The binder covers a largely helical surface of a putative Fis-like DNA-binding protein, where nonpolar side chains lie among charged ones.

Target sequence: MNAVRLPVAEAAKQTSSQSASQSALSECVSRTVRRYLADIGDAECSEGLHAMVLREVEGPLLREVMAFHEGNQSRAAAALGINRATLRKKLAIYGLL

Starting binder, a 94-residue minibinder: SSEEEEKERMKASANLQFRLGLGFMKGMVKEIVKIAKSGKKGAKAKAKKAMKHLREDFKAFMKDIKAAMKALGDENLEEVEEEEKEMLKVMAAQ

Structure prediction before any mutation:
């Protein structure tokens, strides 16, 4: 699967050597987190940020893939590119068992 | 045609990026609200500043998404614009 790139955004981003292949989403996350940390400060924000990002992105991803495969963990794991044991652990974390 | 198939793939990509980005932004709003309600000294002022910047970052993201959807003739553009307005209202209400 090719990296997700927007036609206009891709052209504008070709001038940045480190971010040349970054998607609009990846650029958004990077810029937003950078400014958030600057605004809030490390000590006040860091404890929940990783869990929040995963919950808002990985949680819905797993829920939808499991629904598509009608609860079949083996087929869902294959579609996600992870082993079944890993999927089962993640499903438990998100309360999707 | 091959060009039509590539265009549809690009539309799917833009729509997926929009959905994931919107989810991320909703999560960031919740985190900023938690800070505002923490009771810590200066937390409300920091959260207000962070929310102002978050709105700017969301607008920049939406500009990129909408530009791509316009270039692709994406039929979902109007719905995306309505969801953008709703999100901005949520951010302003905080």
């Amino acid at each position: 699967m090719n990296a997700v790139r927007l036609p206009v955004a891709e052209a504008a981003k070709q001038t940045s050597s480190q971010s040349a292949s970054q998607s609009a989403l990846s650029e958004c996350v990077s810029r937003t987190v950078r400014r958030y940390l600057a605004d809030i400060g490390d000590a006040e924000c860091s404890e929940g940020l990783h869990a929040m990002v995963l919950r808002e992105v990985e949680g819905p991803l797993l829920r939808e893939v499991m629904a598509f495969h009608e609860g079949n963990q083996s087929r869902a794991a294959a579609a996600l590119g992870i082993n079944r044991a890993t999927l089962r652990k993640k499903l438990a974390i998100y309360g999707l068992l | 045609s091959s060009e039509e198939e590539e265009k549809e793939r690009m539309k799917a990509s833009a729509n997926l990026q929009f959905r994931l980005g919107l989810g991320f932004m909703k999560g960031m709003v919740k985190e900023i609200v938690k800070i505002a309600k923490s009771g810590k000294k200066g937390a409300k002022a920091k959260a207000k500043k962070a929310m102002k910047h978050l709105r700017e970052d969301f607008k920049a993201f939406m500009k990129d998404i909408k530009a791509a959807m316009k270039a692709l003739g994406d039929e979902n553009l109007e719905e995306v614009e309505e969801e953008e307005k709703e999100m901005l209202k949520v951010m302003a209400a905080q």

The binder's first helix lays L20, F24, M28 and I35 across target residues including L25, V29, T32, Y36 and I40. Its second helix brings H53, E56 and D57 up to the target's charged R31, R35 and D39. All structures and binding effects here come from computation rather than measurement. Each candidate is compared with the parent sequence, the best design up to that point.

If R9M were made in the binder, would binding to the target suffer?

Prediction: No, it would hold steady. The arginine, early in the first helix, only grazes the target's N2, and methionine finds no lasting partner. There seems to be little for either a charged or a nonpolar side chain to do here. The parent sequence keeps R9.

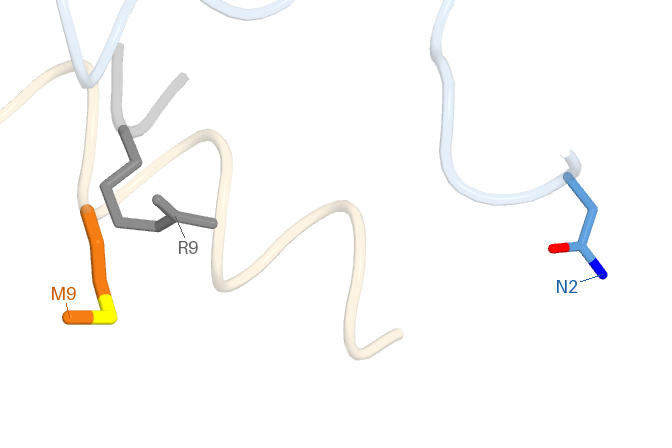
Binder substitution R9M near target N2, with the old side chain in gray, the new one in orange and the target residue in blue. Throughout, dashed lines are the polar contacts of just the one model drawn; the discussion ignores those that don't recur across predictions.

Weaker or stronger: the binder with E75P?

Prediction: Neither. Position 75 lies in a binder loop, where neither glutamate nor proline keeps in touch with the target. Loops often accommodate proline's restricted backbone, which may be why it is tolerated. The substitution is not carried forward.

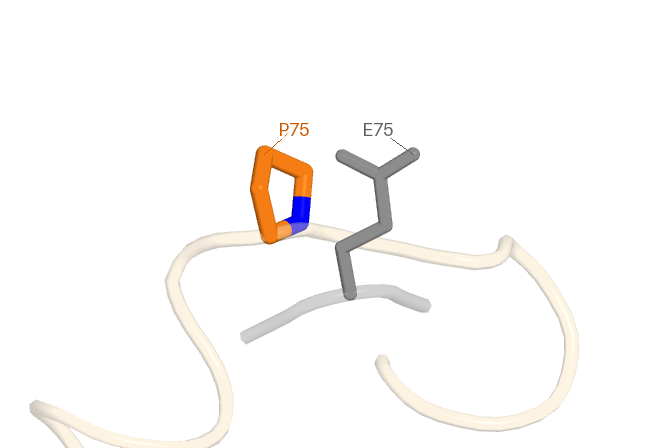
Binder substitution E75P, with no target residue close enough to draw.

Will D64M let the binder engage the target more strongly?

Prediction: No, about as strongly. The aspartate in the second helix brushes the target's L6 and A24, while methionine settles against A24. An alanine offers little surface to bury, so the gain may be too small to matter. The parent sequence is unchanged.

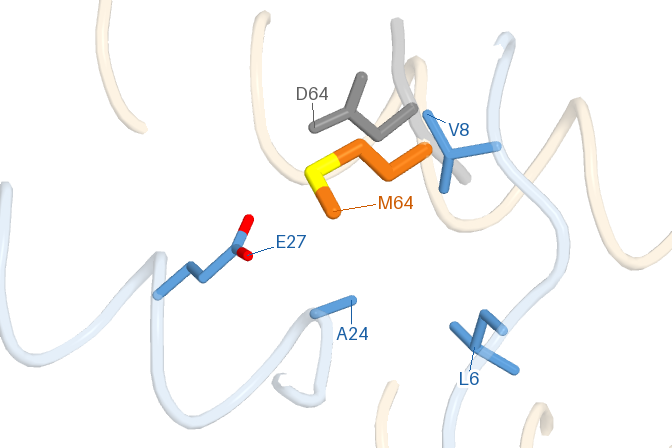
Binder substitution D64M with target L6, V8, A24 and E27.

Is G27I likely to improve, impair or maintain binding?

Prediction: It likely impairs binding. Glycine in the first helix just reaches the target's M52 and E56. Isoleucine presses against both and against V53, but binder M28 loses its contact with target M52, and binder D57 its contact with target T32. The branched side chain may be too bulky for this gap, making its own contacts at the expense of others. Glycine stays.

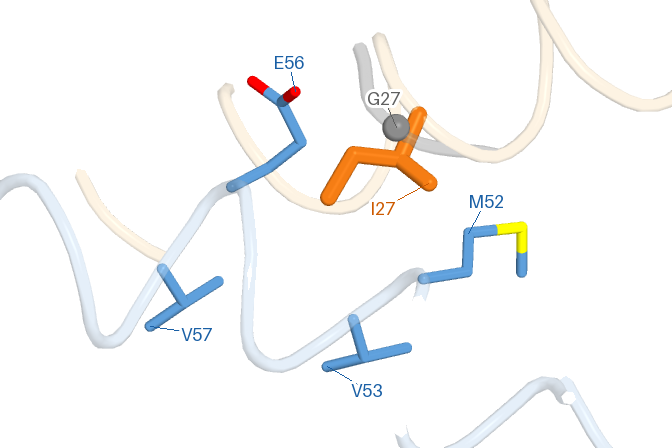
Binder substitution G27I with target M52, V53, E56 and V57.

If E31R were made, would binding suffer?

Prediction: No, binding would actually improve. The glutamate in the first helix rests only on the target's M52. Arginine lies along target Y36, C45 and L49, forms salt bridges with E44 and E47, and hydrogen bonds to Y36 and the backbone of E47. A long, positive side chain appears to suit this acidic target loop better than a negative one.

Nearby, binder K34 gains contact with target C45, and binder I35 and K40 with target A43, although binder M28 leaves target M52. E31R enters the parent sequence.

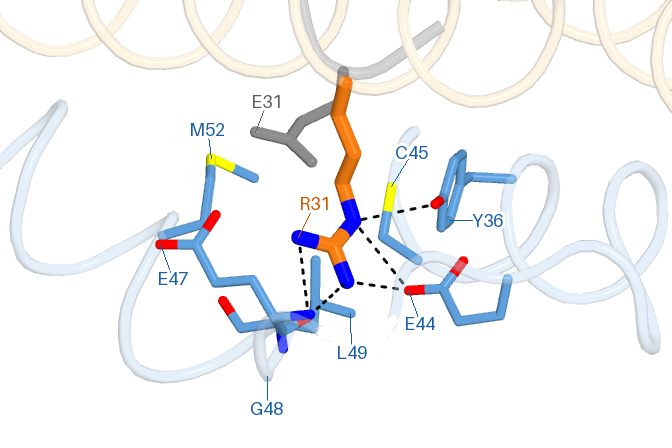
Binder substitution E31R with target residues including Y36, E44, C45, E47, L49 and M52.

Weaker or stronger: the binder with R31P?

Prediction: Weaker. Proline touches the target's L49 and M52 but makes none of arginine's salt bridges or hydrogen bonds. It also tends to distort helices, which might explain losses farther away: binder L20 parts from target V57 and L61, and binder M25 from target T32. The parent sequence keeps arginine.

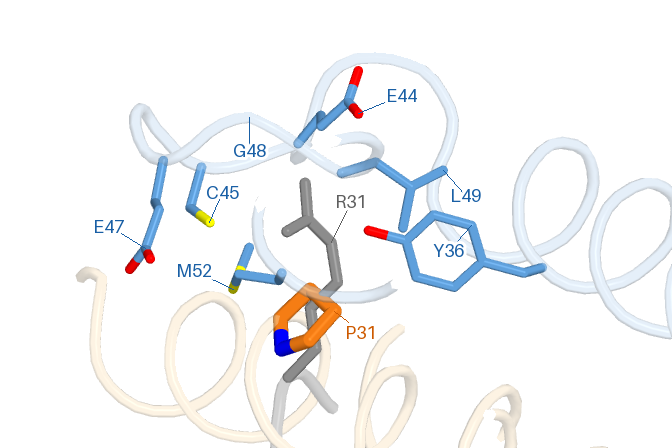
Binder substitution R31P with target residues including Y36, E44, E47, L49 and M52.

Will M28R let the binder engage the target more strongly?

Prediction: No, far less strongly. Methionine in the first helix sits against the target's T32 and Y36, in the midst of the interface. With arginine, no bound arrangement can be modelled reliably, so there are no new contacts to inspect. One plausible reason is the cost of burying a charge on a largely nonpolar patch. M28 remains.

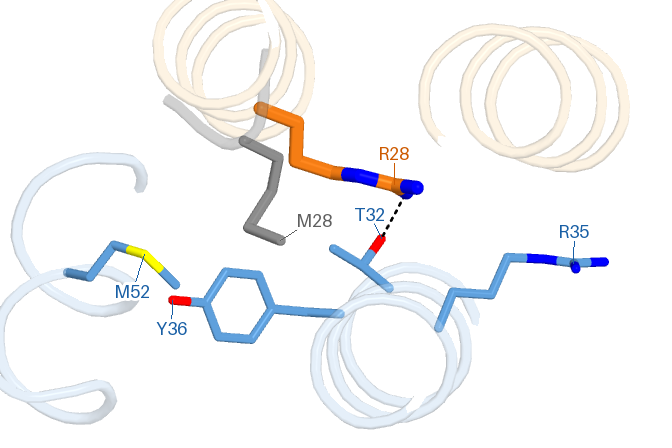
Binder substitution M28R with target T32, R35, Y36 and M52.

What is the estimate for A60L: does it improve, impair or maintain binding?

Prediction: It likely maintains binding. Alanine in the second helix scarcely meets the target's R31, whereas leucine leans on it, and binder F24 picks up target C28. The added contacts bring no clear benefit, perhaps because a flexible, charged arginine is a poor partner for leucine. The candidate is set aside.

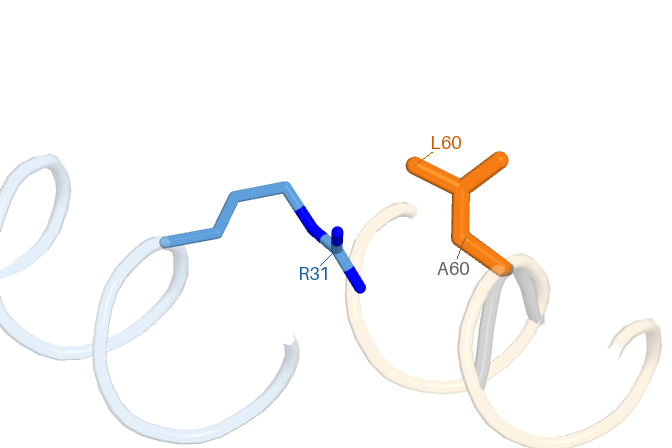
Binder substitution A60L beside target R31.

Would binding suffer if I35V were made?

Prediction: No, it would hold steady. Isoleucine, late in the first helix, contacts the target's Y36, I40, A43 and C45. The shorter valine retains only I40 and A43, which suggests that a smaller branched, nonpolar side chain is enough here. With nothing gained, the parent sequence keeps I35.

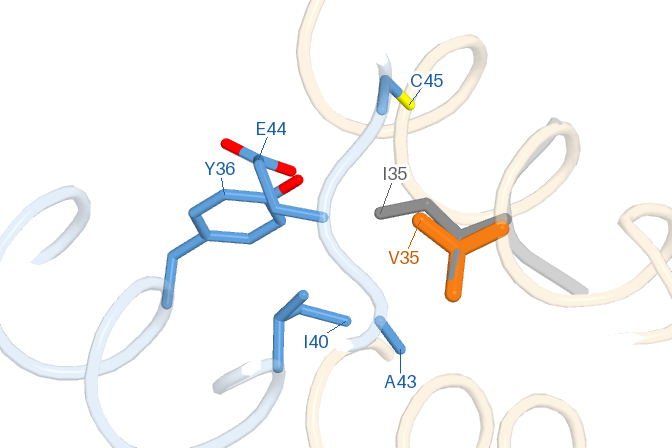
Binder substitution I35V with target Y36, I40, A43, E44 and C45.

Weaker or stronger: the binder with M28L?

Prediction: Neither. Where methionine meets the target's T32 and Y36, leucine meets Y36 and M52, and binder I35 slips away from Y36. Taken with the arginine candidate, this suggests that nonpolar character matters more at position 28 than exact shape. Methionine is retained.

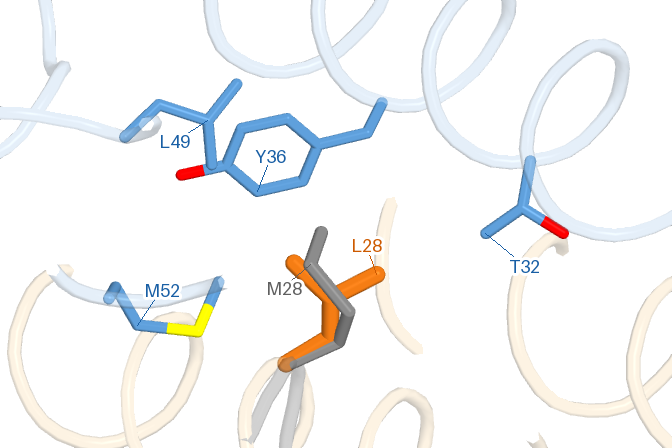
Binder substitution M28L with target T32, Y36, L49 and M52.

Will R19F let the binder engage the target more strongly?

Prediction: Yes, more strongly. Arginine at this first-helix position has no stable contact with the target. Phenylalanine lies against the target's P60 and E64. Its flat ring probably buries the proline ring and the carbon stem of the glutamate, putting an idle position to use. R19F joins E31R in the parent sequence.

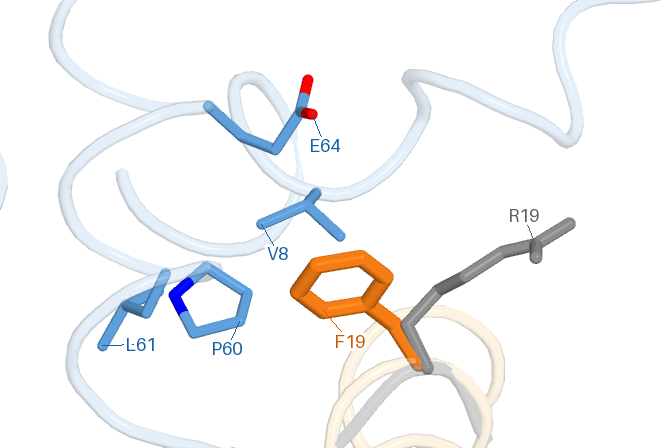
Binder substitution R19F, with the earlier binder overlaid on the new pose, beside target V8, P60, L61 and E64.

Should Q17H be expected to improve, impair or maintain binding?

Prediction: It likely impairs binding. Glutamine in the first helix hydrogen bonds to the backbone of the target's A24 and L25 while resting against L25. Histidine preserves the packing but loses the hydrogen bonds. Its rigid ring presumably cannot place polar atoms where glutamine's flexible side chain puts its amide. Q17 stays.

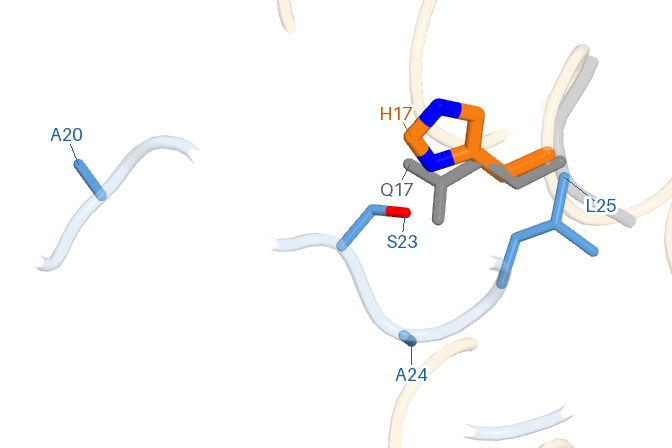
Binder substitution Q17H with target A20, S23, A24 and L25.

If R9K were made, would binding to the target suffer?

Prediction: No, it would stay about the same. In the current parent sequence, this arginine only skims the target's Q18, and lysine makes no persistent contact. Keeping the charge seems to matter as little as removing it with methionine. The substitution is not adopted.

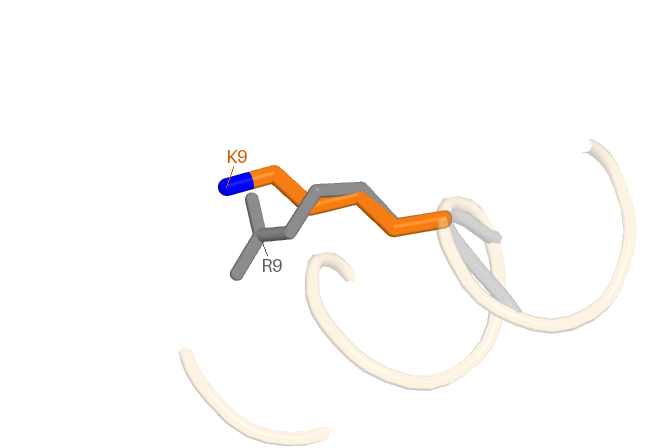
Binder substitution R9K, with the earlier binder overlaid on the new pose and no target residue near enough to draw.

Weaker or stronger: the binder with E56Q?

Prediction: Neither. The binder's E56, in the second helix, forms a salt bridge with the target's R35, and glutamine replaces it with a hydrogen bond to the same residue. A neutral polar partner appears sufficient, possibly because binder D57 also offers a negative charge nearby. The parent sequence keeps glutamate.

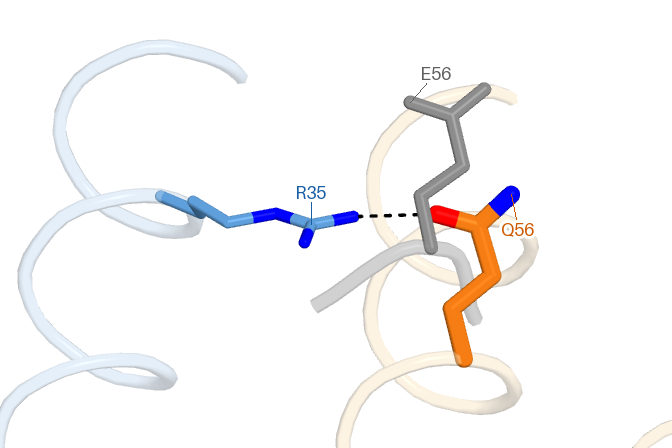
Binder substitution E56Q beside target R35.

Will F19E let the binder engage the target more strongly?

Prediction: No, less strongly. Glutamate still touches the target's E64, but it gives up P60 and brings like charges together. Binder K30 also loses its salt bridge with target E56, and binder F61 its contact with target L25. Repulsion and lost packing probably both contribute. F19 is kept.

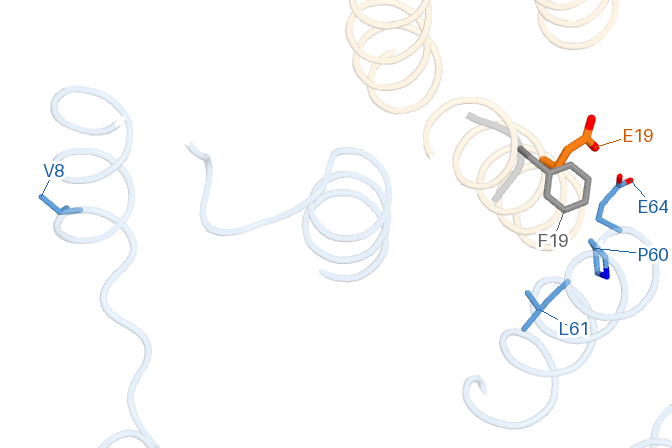
Binder substitution F19E with target V8, P60, L61 and E64.

Is G23A likely to improve, impair or maintain binding?

Prediction: It likely improves binding, though the contacts do not explain why. Glycine and alanine alike only brush the target's E56 and V57. Meanwhile, binder L20 loses contact with target V57, and binder R31 loses its salt bridge with target E47. Alanine favors helical structure more than glycine does, so it may steady the first helix. G23A is added to the parent sequence.

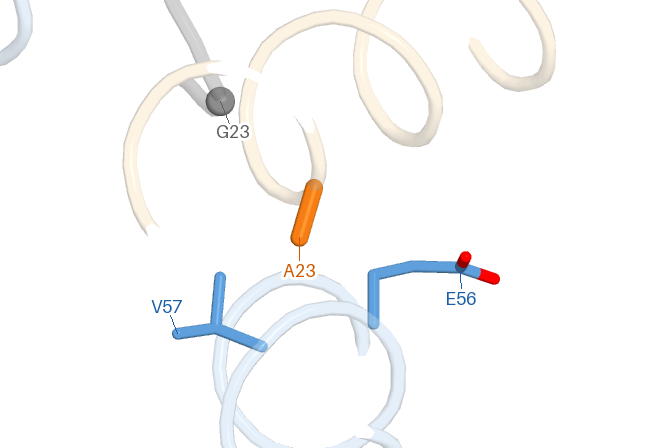
Binder substitution G23A with target E56 and V57.

If R31M were made in the binder, would binding suffer?

Prediction: Yes, it would. Methionine lies against the target's G48, L49 and M52, but forfeits arginine's salt bridge with E44 and its hydrogen bonds to Y36 and the E47 backbone. Binder A23, F24 and M28 gain contacts with target V57, M52 and L49, respectively, without making up the difference. Arginine's advantage therefore seems to depend on its charged, hydrogen-bonding tip, and it stays.

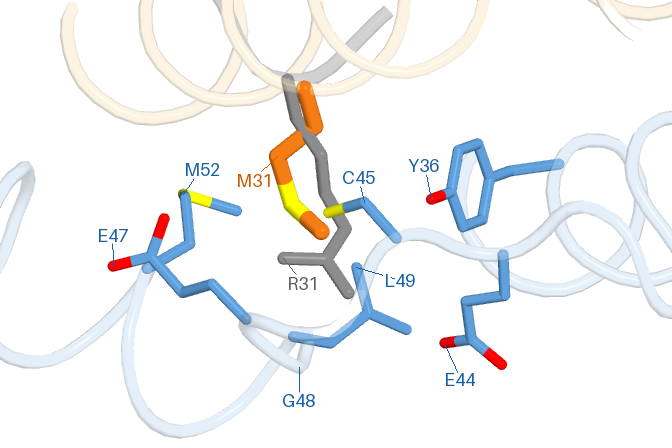
Binder substitution R31M with target residues including Y36, E44, E47, G48, L49 and M52.

The best design overall carries R19F, G23A and E31R, and is predicted to bind far better than the starting binder, with a confidently modelled interface.

Final sequence: SSEEEEKERMKASANLQFFLGLAFMKGMVKRIVKIAKSGKKGAKAKAKKAMKHLREDFKAFMKDIKAAMKALGDENLEEVEEEEKEMLKVMAAQ

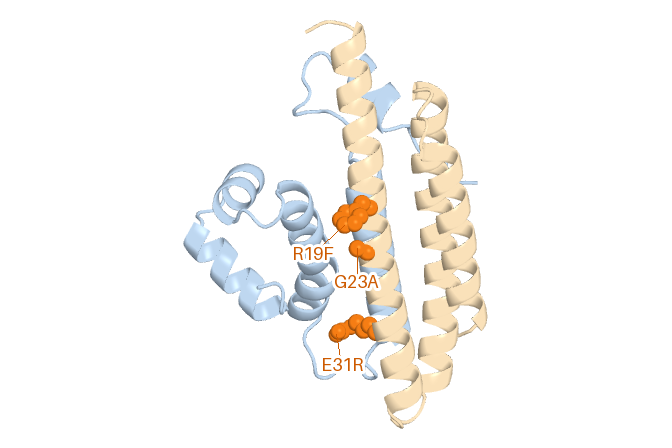
The whole final complex, with the target in pale blue, the binder in pale orange and the side chains changed by R19F, G23A and E31R as orange spheres.

What does this target want from a binder?

The predictions favor a first helix with a nonpolar face. Binder L20, F24, M28, I32 and I35 cover the target's L25, V29, T32, V33, Y36 and I40, and leucine at 28 or valine at 35 serves about equally well. Phenylalanine at binder position 19 extends that face to target P60 and E64, and alanine is preferred to glycine at position 23.

Around this core, they favor well-matched polar groups: glutamine at binder position 17 for the backbone of target A24 and L25, and arginine at binder position 31 for target Y36 and the acidic loop around E44. In the modelled complex, binder K30 also pairs with target E56, while binder H53, E56 and D57 meet the patch formed by target R31, R35 and D39. Of those binder residues only E56 is varied, and glutamine can stand in for it.

The changes to avoid, by these predictions, are arginine at binder position 28 above all, then bulky isoleucine at 27, a negative charge at 19, histidine at 17, and glutamate, proline or methionine in place of arginine at 31. The substitutions tried at binder positions 9, 60, 64 and 75 are expected to make little difference, even where they add contact.